Mutating a minibinder against a bacterial four helix bundle protein

The starting design is an 81-residue minibinder that lays its first and third helices against a bacterial four helix bundle protein. All structures and binding changes here are computed predictions, not measurements.

Target sequence: MTIRNYRDLVAWQKAMALAESIYKTTQQLPREERYGLVSQMRRAAVSIPSNIAEGEGRGDDGNLLRSLRISYGSLRELETQTLLAQRLRLLKEADTKPVFDQCHEVGRILNGLMKTVRTRIEAKRGRT

Starting design: DDEEEYFRYFGKFLKVFLKYKKNKEKGKDNDFKDKKDKSKMGYYAKKAYELGNPEFVEFFVRFVAKGYPELREELLKKLKA

Predicted starting complex, target first:
């Protein structure tokens, strides 16, 4: 498999692993949350890898940066929803700790990617 | 290994789907191209389904294709075959 940017592949793979962790973790939530926290957390979790993949396919740095920012926003939303579930005692710390660790890892990779892309955009503007 | 192949096939599925979605959003209808893309999506999703967690793969496919009910039905049928 040929990937133009190794860090984008790693970010996507980690985001997919996070989305699977959320799918499994939200199975523990009560049925009353099916249209509440379960739906919201699963939507946010799927959006992260989906927007990374969309940005990779666009081929220009402006659209890539926009897609990465959307992914990052979804990640922060997911973190907030996971914290809320924990504070409401709908999830235990033993179940949320691995999710938070994955969120932090994906977040570091996304921040690094966004910084790299911003630098490329600035370099191109300086040349024109 | 199975995990590497899982991500490879699932990634291919998602790339073809996003391309299909973008073409539909632009009003570009092409029966031959659509049939080819649907066949690829079905194959890639089926491989990911076999290699990974089938319930999660089905959920992911169902969720991303929710705006394309005919495509979603075709993909889910392929996964169950």
């Amino acid at each position: 498999m040929t990937i133009r940017n190794y860090r984008d592949l790693v970010a996507w793979q980690k985001a997919m692993a996070l989305a699977e962790s959320i799918y499994k973790t939200t199975q523990q939530l009560p049925r009353e949350e099916r249209y509440g926290l379960v739906s919201q957390m699963r939507r946010a979790a799927v959006s992260i890898p989906s927007n990374i993949a969309e940005g990779e396919g666009r081929g220009d740095d402006g659209n890539l940066l926009r897609s990465l920012r959307i992914s990052y926003g979804s990640l922060r939303e997911l973190e907030t929803q996971t914290l809320l579930a924990q504070r409401l005692r709908l999830l235990k710390e033993a179940d949320t700790k691995p999710v938070f660790d994955q969120c932090h890892e994906v977040g570091r990779i996304l921040n690094g990617l966004m910084k790299t892309v911003r630098t490329r955009i600035e370099a191109k503007r300086g040349r024109t | 290994d199975d995990e590497e192949e899982y991500f490879r096939y699932f990634g291919k599925f998602l790339k073809v789907f996003l391309k299909y979605k973008k073409n539909k959003e632009k009003g570009k209808d092409n029966d031959f191209k659509d049939k080819k893309d649907k066949s690829k999506m079905g194959y890639y999703a089926k491989k990911a389904y076999e290699l990974g967690n089938p319930e999660f793969v089905e959920f992911f496919v169902r969720f991303v294709a929710k705006g394309y009910p005919e495509l979603r039905e075709e993909l889910l049928k392929k996964l169950k075959a």

On binder helix 1, Phe7, Phe10, Leu14 and Leu18 cover target Trp12, Gln13, Met16, Ala53 and Glu54. On helix 3, Glu55, Phe56, Phe59, Phe60 and Phe63 cover a patch around target Met16, Tyr23 and Val46. This design is the current lead until a mutant beats it, and all mutations are in the binder.

1. Problem: Lys15 has no steady target contact, while Leu18 rests on target Ala53 and Glu54. Does K15L/L18A give the target a stronger predicted partner? Solution: No, a weaker one. The mutant cannot be placed reliably; lost leucine contact may matter, but either mutation could be responsible.

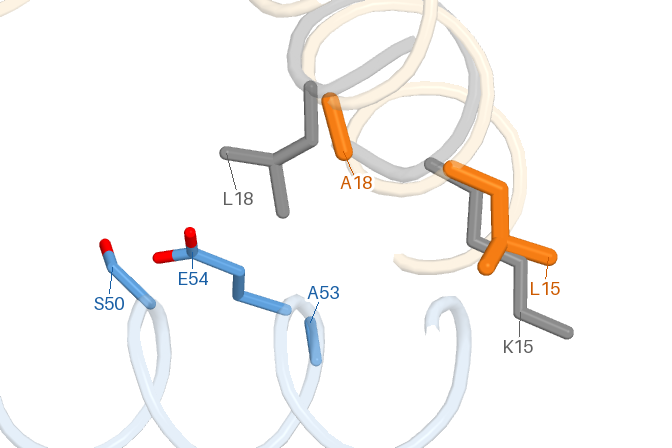
K15L/L18A is overlaid on the earlier pose near target Ser50, Ala53 and Glu54, with old side chains gray, new ones orange and target residues blue. Dashes in these pictures mark polar contacts in a single prediction; some don't hold up in repeat predictions, and the text doesn't count them.

2. Problem: Phe7 touches target Trp12, Gln13 and Met16, and binder Phe59 meets target Tyr23, Arg42 and Val46. Is F7M/F59E likely to reinforce the interaction? Solution: No, it is predicted to undermine it severely. No dependable pose emerges, perhaps because both contact helices lose an aromatic ring.

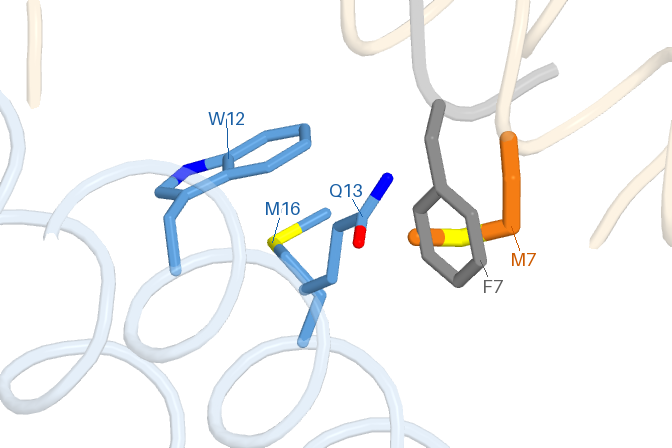
F7M is shown beside target Trp12, Gln13 and Met16.

3. Problem: Phe60 and Phe63 share target Val46 and reach target Met16 and Arg43, respectively. True or false: F60L/F63M weakens predicted binding. Solution: True, and greatly. The binder's placement is uncertain, but the smaller side chains may cover this patch less fully.

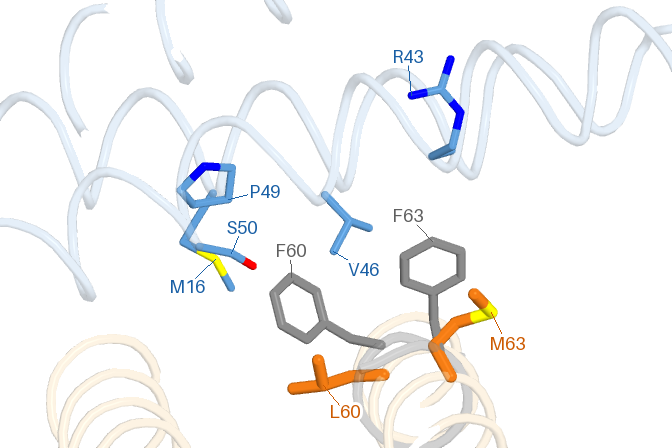
F60L/F63M is overlaid on the earlier pose near target Met16, Arg43 and Val46.

4. Problem: Phe10 leans on target Met16, and binder Glu55 on target Tyr23. Might F10W/E55W be expected to bind more poorly? Solution: Yes, much poorer binding is expected. Two tryptophans may crowd the interface, though there is no trustworthy pose to confirm it.

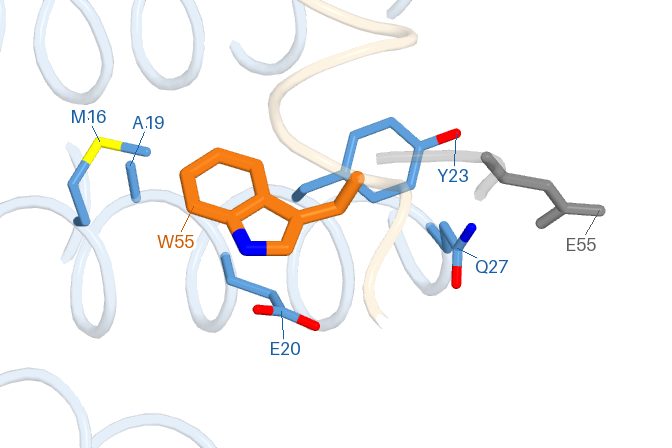
E55W is overlaid on the earlier pose near target Glu20, Tyr23 and Gln27.

5. Problem: Phe7 lies against target Trp12, Gln13 and Met16, and binder Lys22 sits near the similarly charged target Arg58. Does F7Y/K22M make a stronger partner than the current lead? Solution: No, a weaker one is predicted. Removing a repulsion sounds helpful, and without a reliable pose the loss goes unexplained.

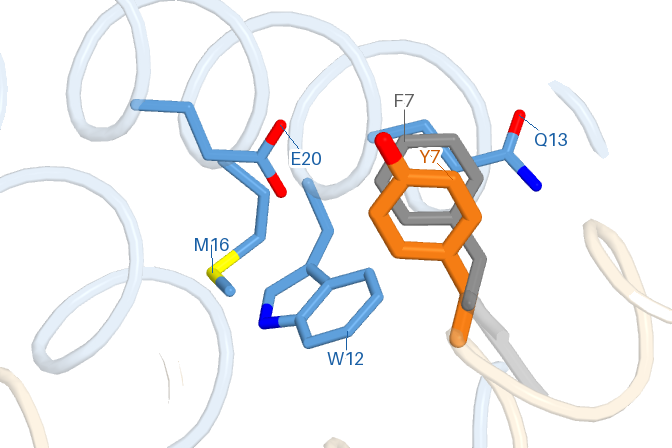
F7Y is shown with target Trp12, Gln13, Met16 and Glu20.

6. Problem: Phe7 and Phe10, a turn apart on helix 1, both touch target Met16. Is the interaction likely to be reinforced by F7H/F10Y? Solution: No, it is predicted to suffer badly. The contacts are unresolved, but more polar rings may suit the greasy methionine less well.

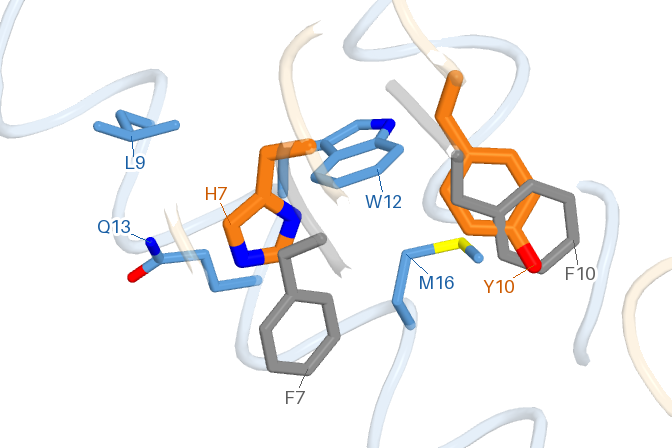
F7H/F10Y appears beside target Leu9, Trp12, Gln13 and Met16.

7. Problem: Glu55 and Phe59 both contact target Tyr23, and the phenylalanine also reaches target Arg42 and Val46. True or false: E55I/F59W makes a weaker binder. Solution: False; predicted binding barely shifts, and the lead stays. The pose changes, however: Ile55 meets target Ala53 and Gly57, while binder Trp59 meets target Asp8, Leu9, Trp12, Ala53 and Glu56. The tie therefore says little about their fit at the original patch.

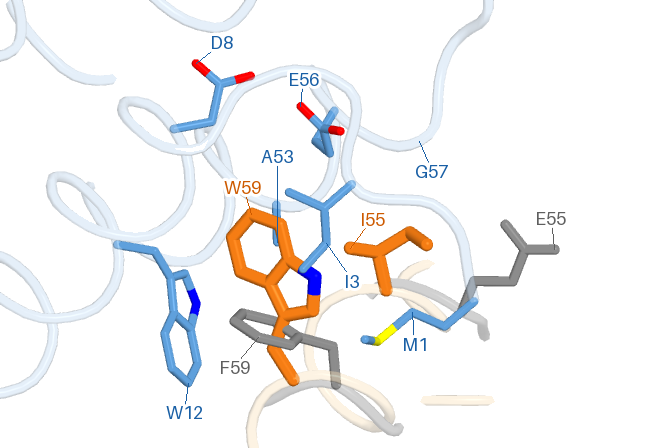
E55I/F59W is shown near target Trp12, Ala53, Glu56 and Gly57, with the old binder laid onto the new pose.

8. Problem: Phe10 rests on target Met16, and binder loop residue Asn53 grazes target Glu20 and Lys24. Might F10I/N53D bind more poorly? Solution: Yes, far poorer binding is expected. No clear pose is found. Losing the ring could hurt, as could placing a negative charge near target Glu20.

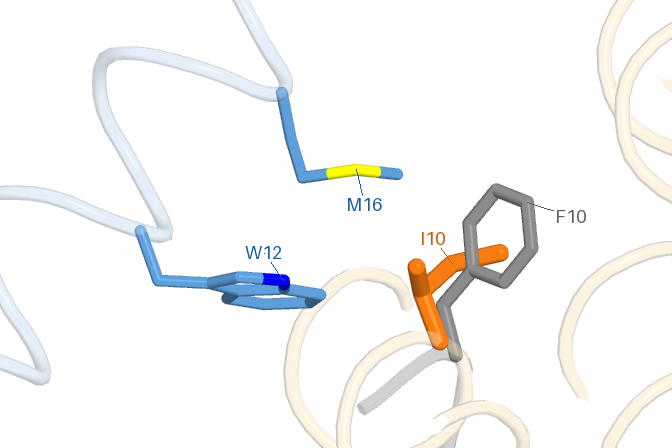
F10I is overlaid on the earlier pose beside target Trp12 and Met16.

9. Problem: Arg8 on helix 1 only brushes target Met1, while binder Phe63 covers target Arg43 and Val46. Would R8H/F63L give the target a stronger partner? Solution: No, a much weaker one is predicted. With the placement in doubt, contacts cannot show which mutation is costly.

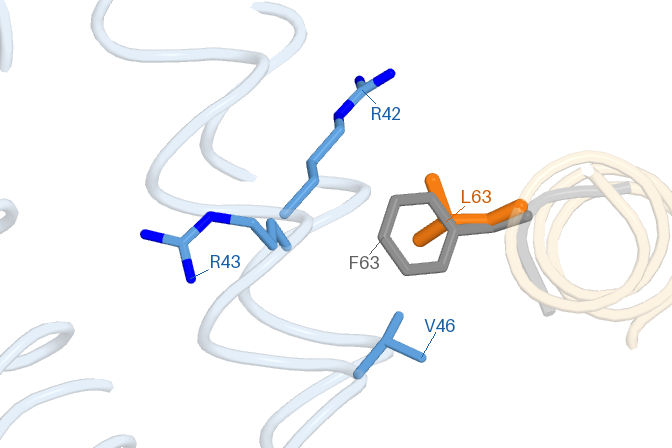
F63L is overlaid on the earlier pose near target Arg42, Arg43 and Val46.

10. Problem: Asp2 on helix 1 makes no lasting contact, and Phe63 lies on target Arg43 and Val46. Is D2K/F63D likely to reinforce the interaction? Solution: No, predicted binding stays about level, and the mutant is not kept. Lys2 remains free and Asp63 just skims target Val46, suggesting that the ring is dispensable here.

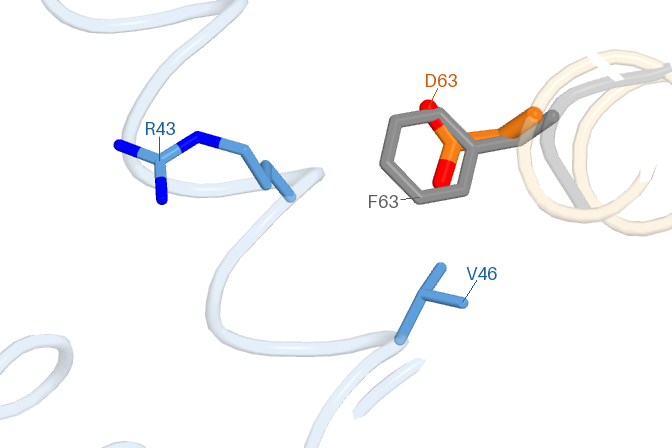
F63D is shown with target Arg43 and Val46.

11. Problem: Phe7 contacts target Trp12, Gln13 and Met16, while binder Gly11 scarcely reaches that tryptophan. True or false: F7Y/G11L weakens binding. Solution: False; predicted binding is far stronger, and this becomes the current lead. Leu11 settles against target Trp12, and binder Tyr7 and Tyr6 both hydrogen-bond to target Glu20. Since F7Y also appears in the weaker mutant 5, filling the space beside the tryptophan may be important, although neither mutation is tested alone.

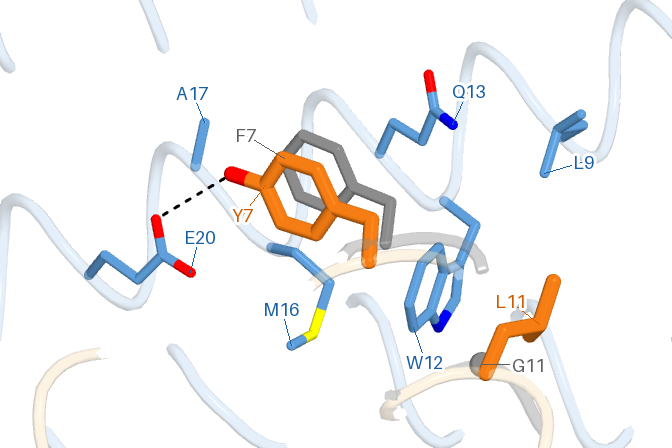
F7Y/G11L appears with target Trp12, Met16 and Glu20.

12. Problem: Tyr6 lies against target Glu20 and hydrogen-bonds to it, while binder Phe63 touches target Arg43, Val46 and Ser47. Might Y6R/F63I bind more poorly? Solution: Yes, much poorer binding is expected. Arg6 forms a salt bridge with target Glu20, but binder Ile63 keeps only target Val46, and binder Phe60 loses target Pro49. The lost packing may outweigh the charge pair and added contacts along helix 1.

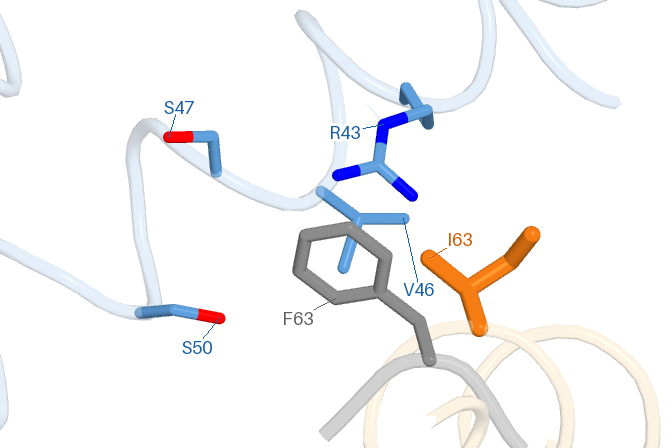
F63I is shown near target Arg43, Val46, Ser47 and Ser50.

13. Problem: Glu25 on helix 1 has no stable target contact, whereas Phe56 nestles against target Ala19, Glu20 and Tyr23. Does E25Y/F56M make a stronger partner? Solution: No, a far weaker one is predicted. The pose is unsettled; flexible methionine may be a poor substitute for a flat ring beside the target's tyrosine.

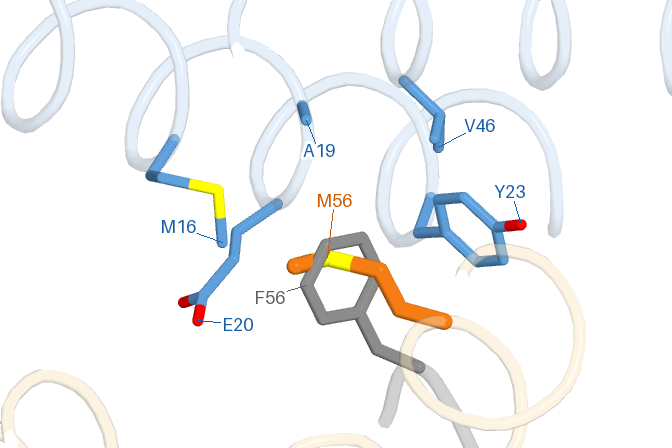
F56M appears among target Met16, Ala19, Glu20 and Tyr23.

14. Problem: Glu3 on helix 1 lacks a steady contact, and Leu18 touches target Ala53 and Glu54. Is E3K/L18A likely to reinforce the interaction? Solution: Yes, reinforcement is predicted, making this the current lead. Lys3 stays free and Ala18 still touches target Glu54. Binder Lys21 now reaches that glutamate, binder Phe10 gains target Trp12, and binder Glu25 forms a salt bridge with target Arg58. The helix may settle differently, but mutant 1 shows that L18A is no guarantee of improvement.

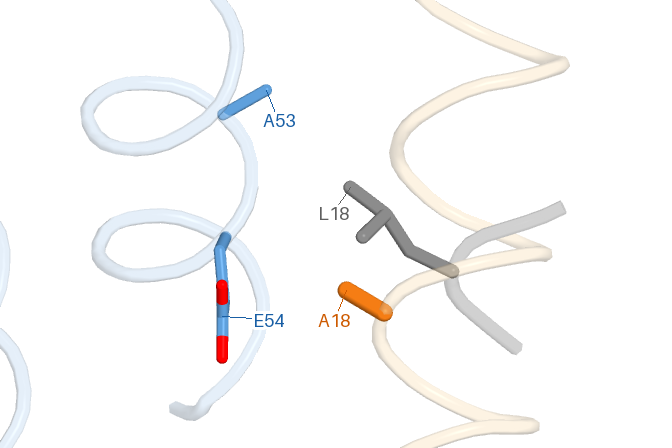
L18A is shown beside target Ala53 and Glu54.

15. Problem: Phe59 covers target Tyr23, Arg42 and Val46, and binder Phe63 covers target Arg43, Val46 and Ser47. True or false: F59M/F63I makes a weaker binder. Solution: False; it is predicted to be stronger and takes the lead. Met59 keeps the same partners, Ile63 trades target Ser47 for Arg42, and binder Glu55 hydrogen-bonds to target Tyr23, though helix 1 sheds some packing. F63I also occurs in the much weaker mutant 12, so its value may depend on the accompanying mutation.

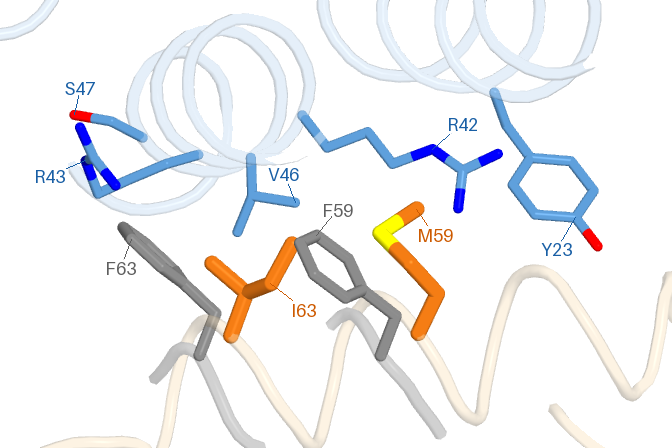
F59M/F63I appears with target Tyr23, Arg42, Arg43 and Val46.

16. Problem: Phe56 touches target Met16, Ala19, Glu20 and Tyr23, while binder Ile63 meets target Arg42, Arg43 and Val46. Might F56V/I63W bind more poorly? Solution: Yes, a steep loss is expected. No pose is convincing, but valine may underfill the first site and tryptophan may crowd the second.

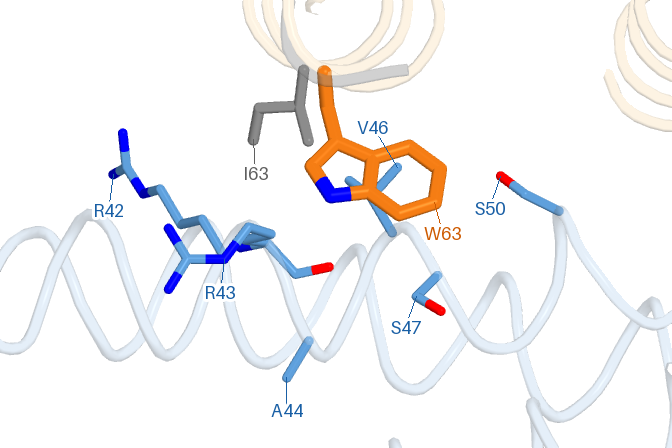
I63W is overlaid on the earlier pose near target Arg42, Arg43, Val46 and Ser47.

17. Problem: Gly42 on helix 2 has no regular target contact, and binder loop residue Lys66 sits near the positive target Arg43. Does G42M/K66E give the target a stronger partner? Solution: No, an equivalent one is predicted, so the lead stands. Met42 stays free, and Glu66 forms a salt bridge with target Arg43, perhaps too exposed to water to add much.

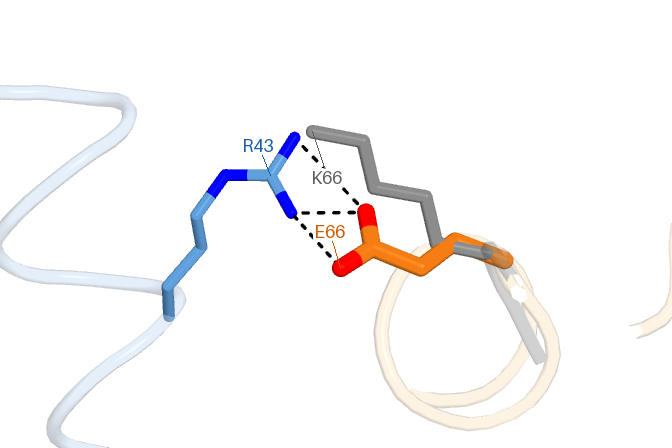
K66E is shown with target Arg43.

18. Problem: Met59 rests on target Tyr23, Arg42 and Val46, and binder Phe60 on target Met16, Val46 and Pro49. Is M59H/F60L likely to reinforce the interaction? Solution: No, predicted binding falls sharply. His59 loses target Val46, binder Leu60 retains only that valine, and binder Phe56 loses target Met16. Thinner hydrophobic packing is a plausible cause, consistent with mutant 3.

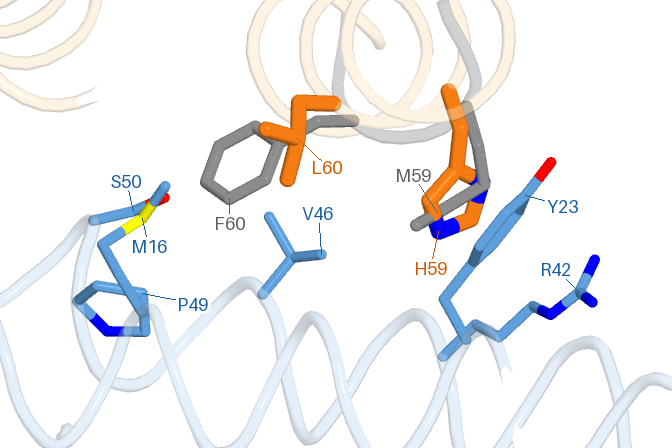
M59H/F60L appears with target Met16, Tyr23, Arg42, Val46 and Pro49.

19. Problem: Lys22 lies near target Arg58, and binder Phe60 contacts target Met16, Val46 and Pro49. True or false: K22R/F60Y weakens binding. Solution: False; predicted binding hardly moves, and the lead is unchanged. Arg22 touches target Arg58, still pairing like charges. Binder Tyr60 keeps the ring's contacts and adds hydrogen bonds to target Ser50 and the backbone of target Val46 and Ser50, which may only repay the cost of burying its hydroxyl.

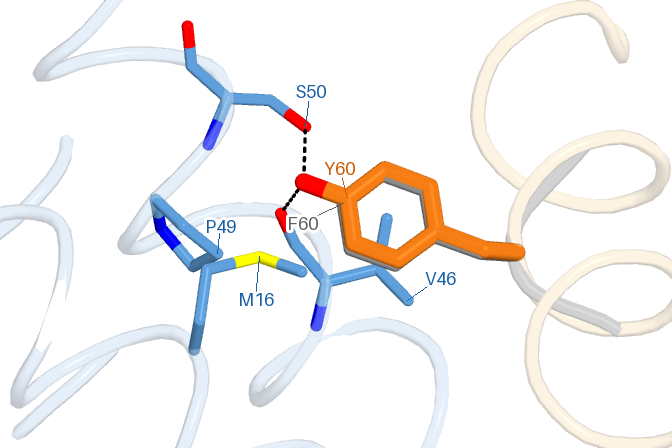
F60Y is shown among target Met16, Val46, Pro49 and Ser50.

The best design is mutant 15, which carries E3K/F7Y/G11L/L18A/F59M/F63I. Its interface is confidently modelled, and its predicted binding is far better than that of the starting design.

Final design: DDKEEYYRYFLKFLKVFAKYKKNKEKGKDNDFKDKKDKSKMGYYAKKAYELGNPEFVEMFVRIVAKGYPELREELLKKLKA

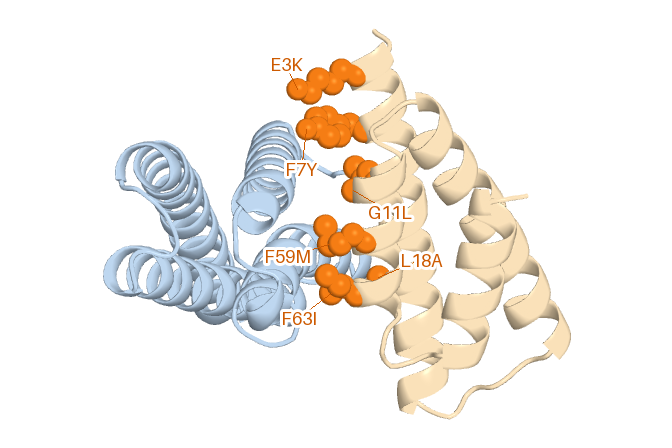
The whole final complex shows the target in pale blue and the binder in pale orange, with side chains that differ from the start as orange spheres.

What does this target want from a binder? The predictions favor a hydrophobic face over target Trp12, Met16, Tyr23 and Val46, edged with hydrogen bonds. On binder helix 1, that means Phe10, Leu11 and Leu14 against the target's tryptophan, with tyrosines at positions 6 and 7 bonding to target Glu20. Alanine can suffice at binder position 18. On helix 3, they favor Phe56, phenylalanine or tyrosine at 60, and Met59 paired with Ile63, while Glu55 bonds to target Tyr23.

Because the mutations come in pairs, the warnings are tentative. The predictions discourage replacing binder Phe10, removing the rings at 56 or 60, and putting glutamate or histidine at 59. An extra salt bridge or hydrogen bond does not by itself promise stronger predicted binding.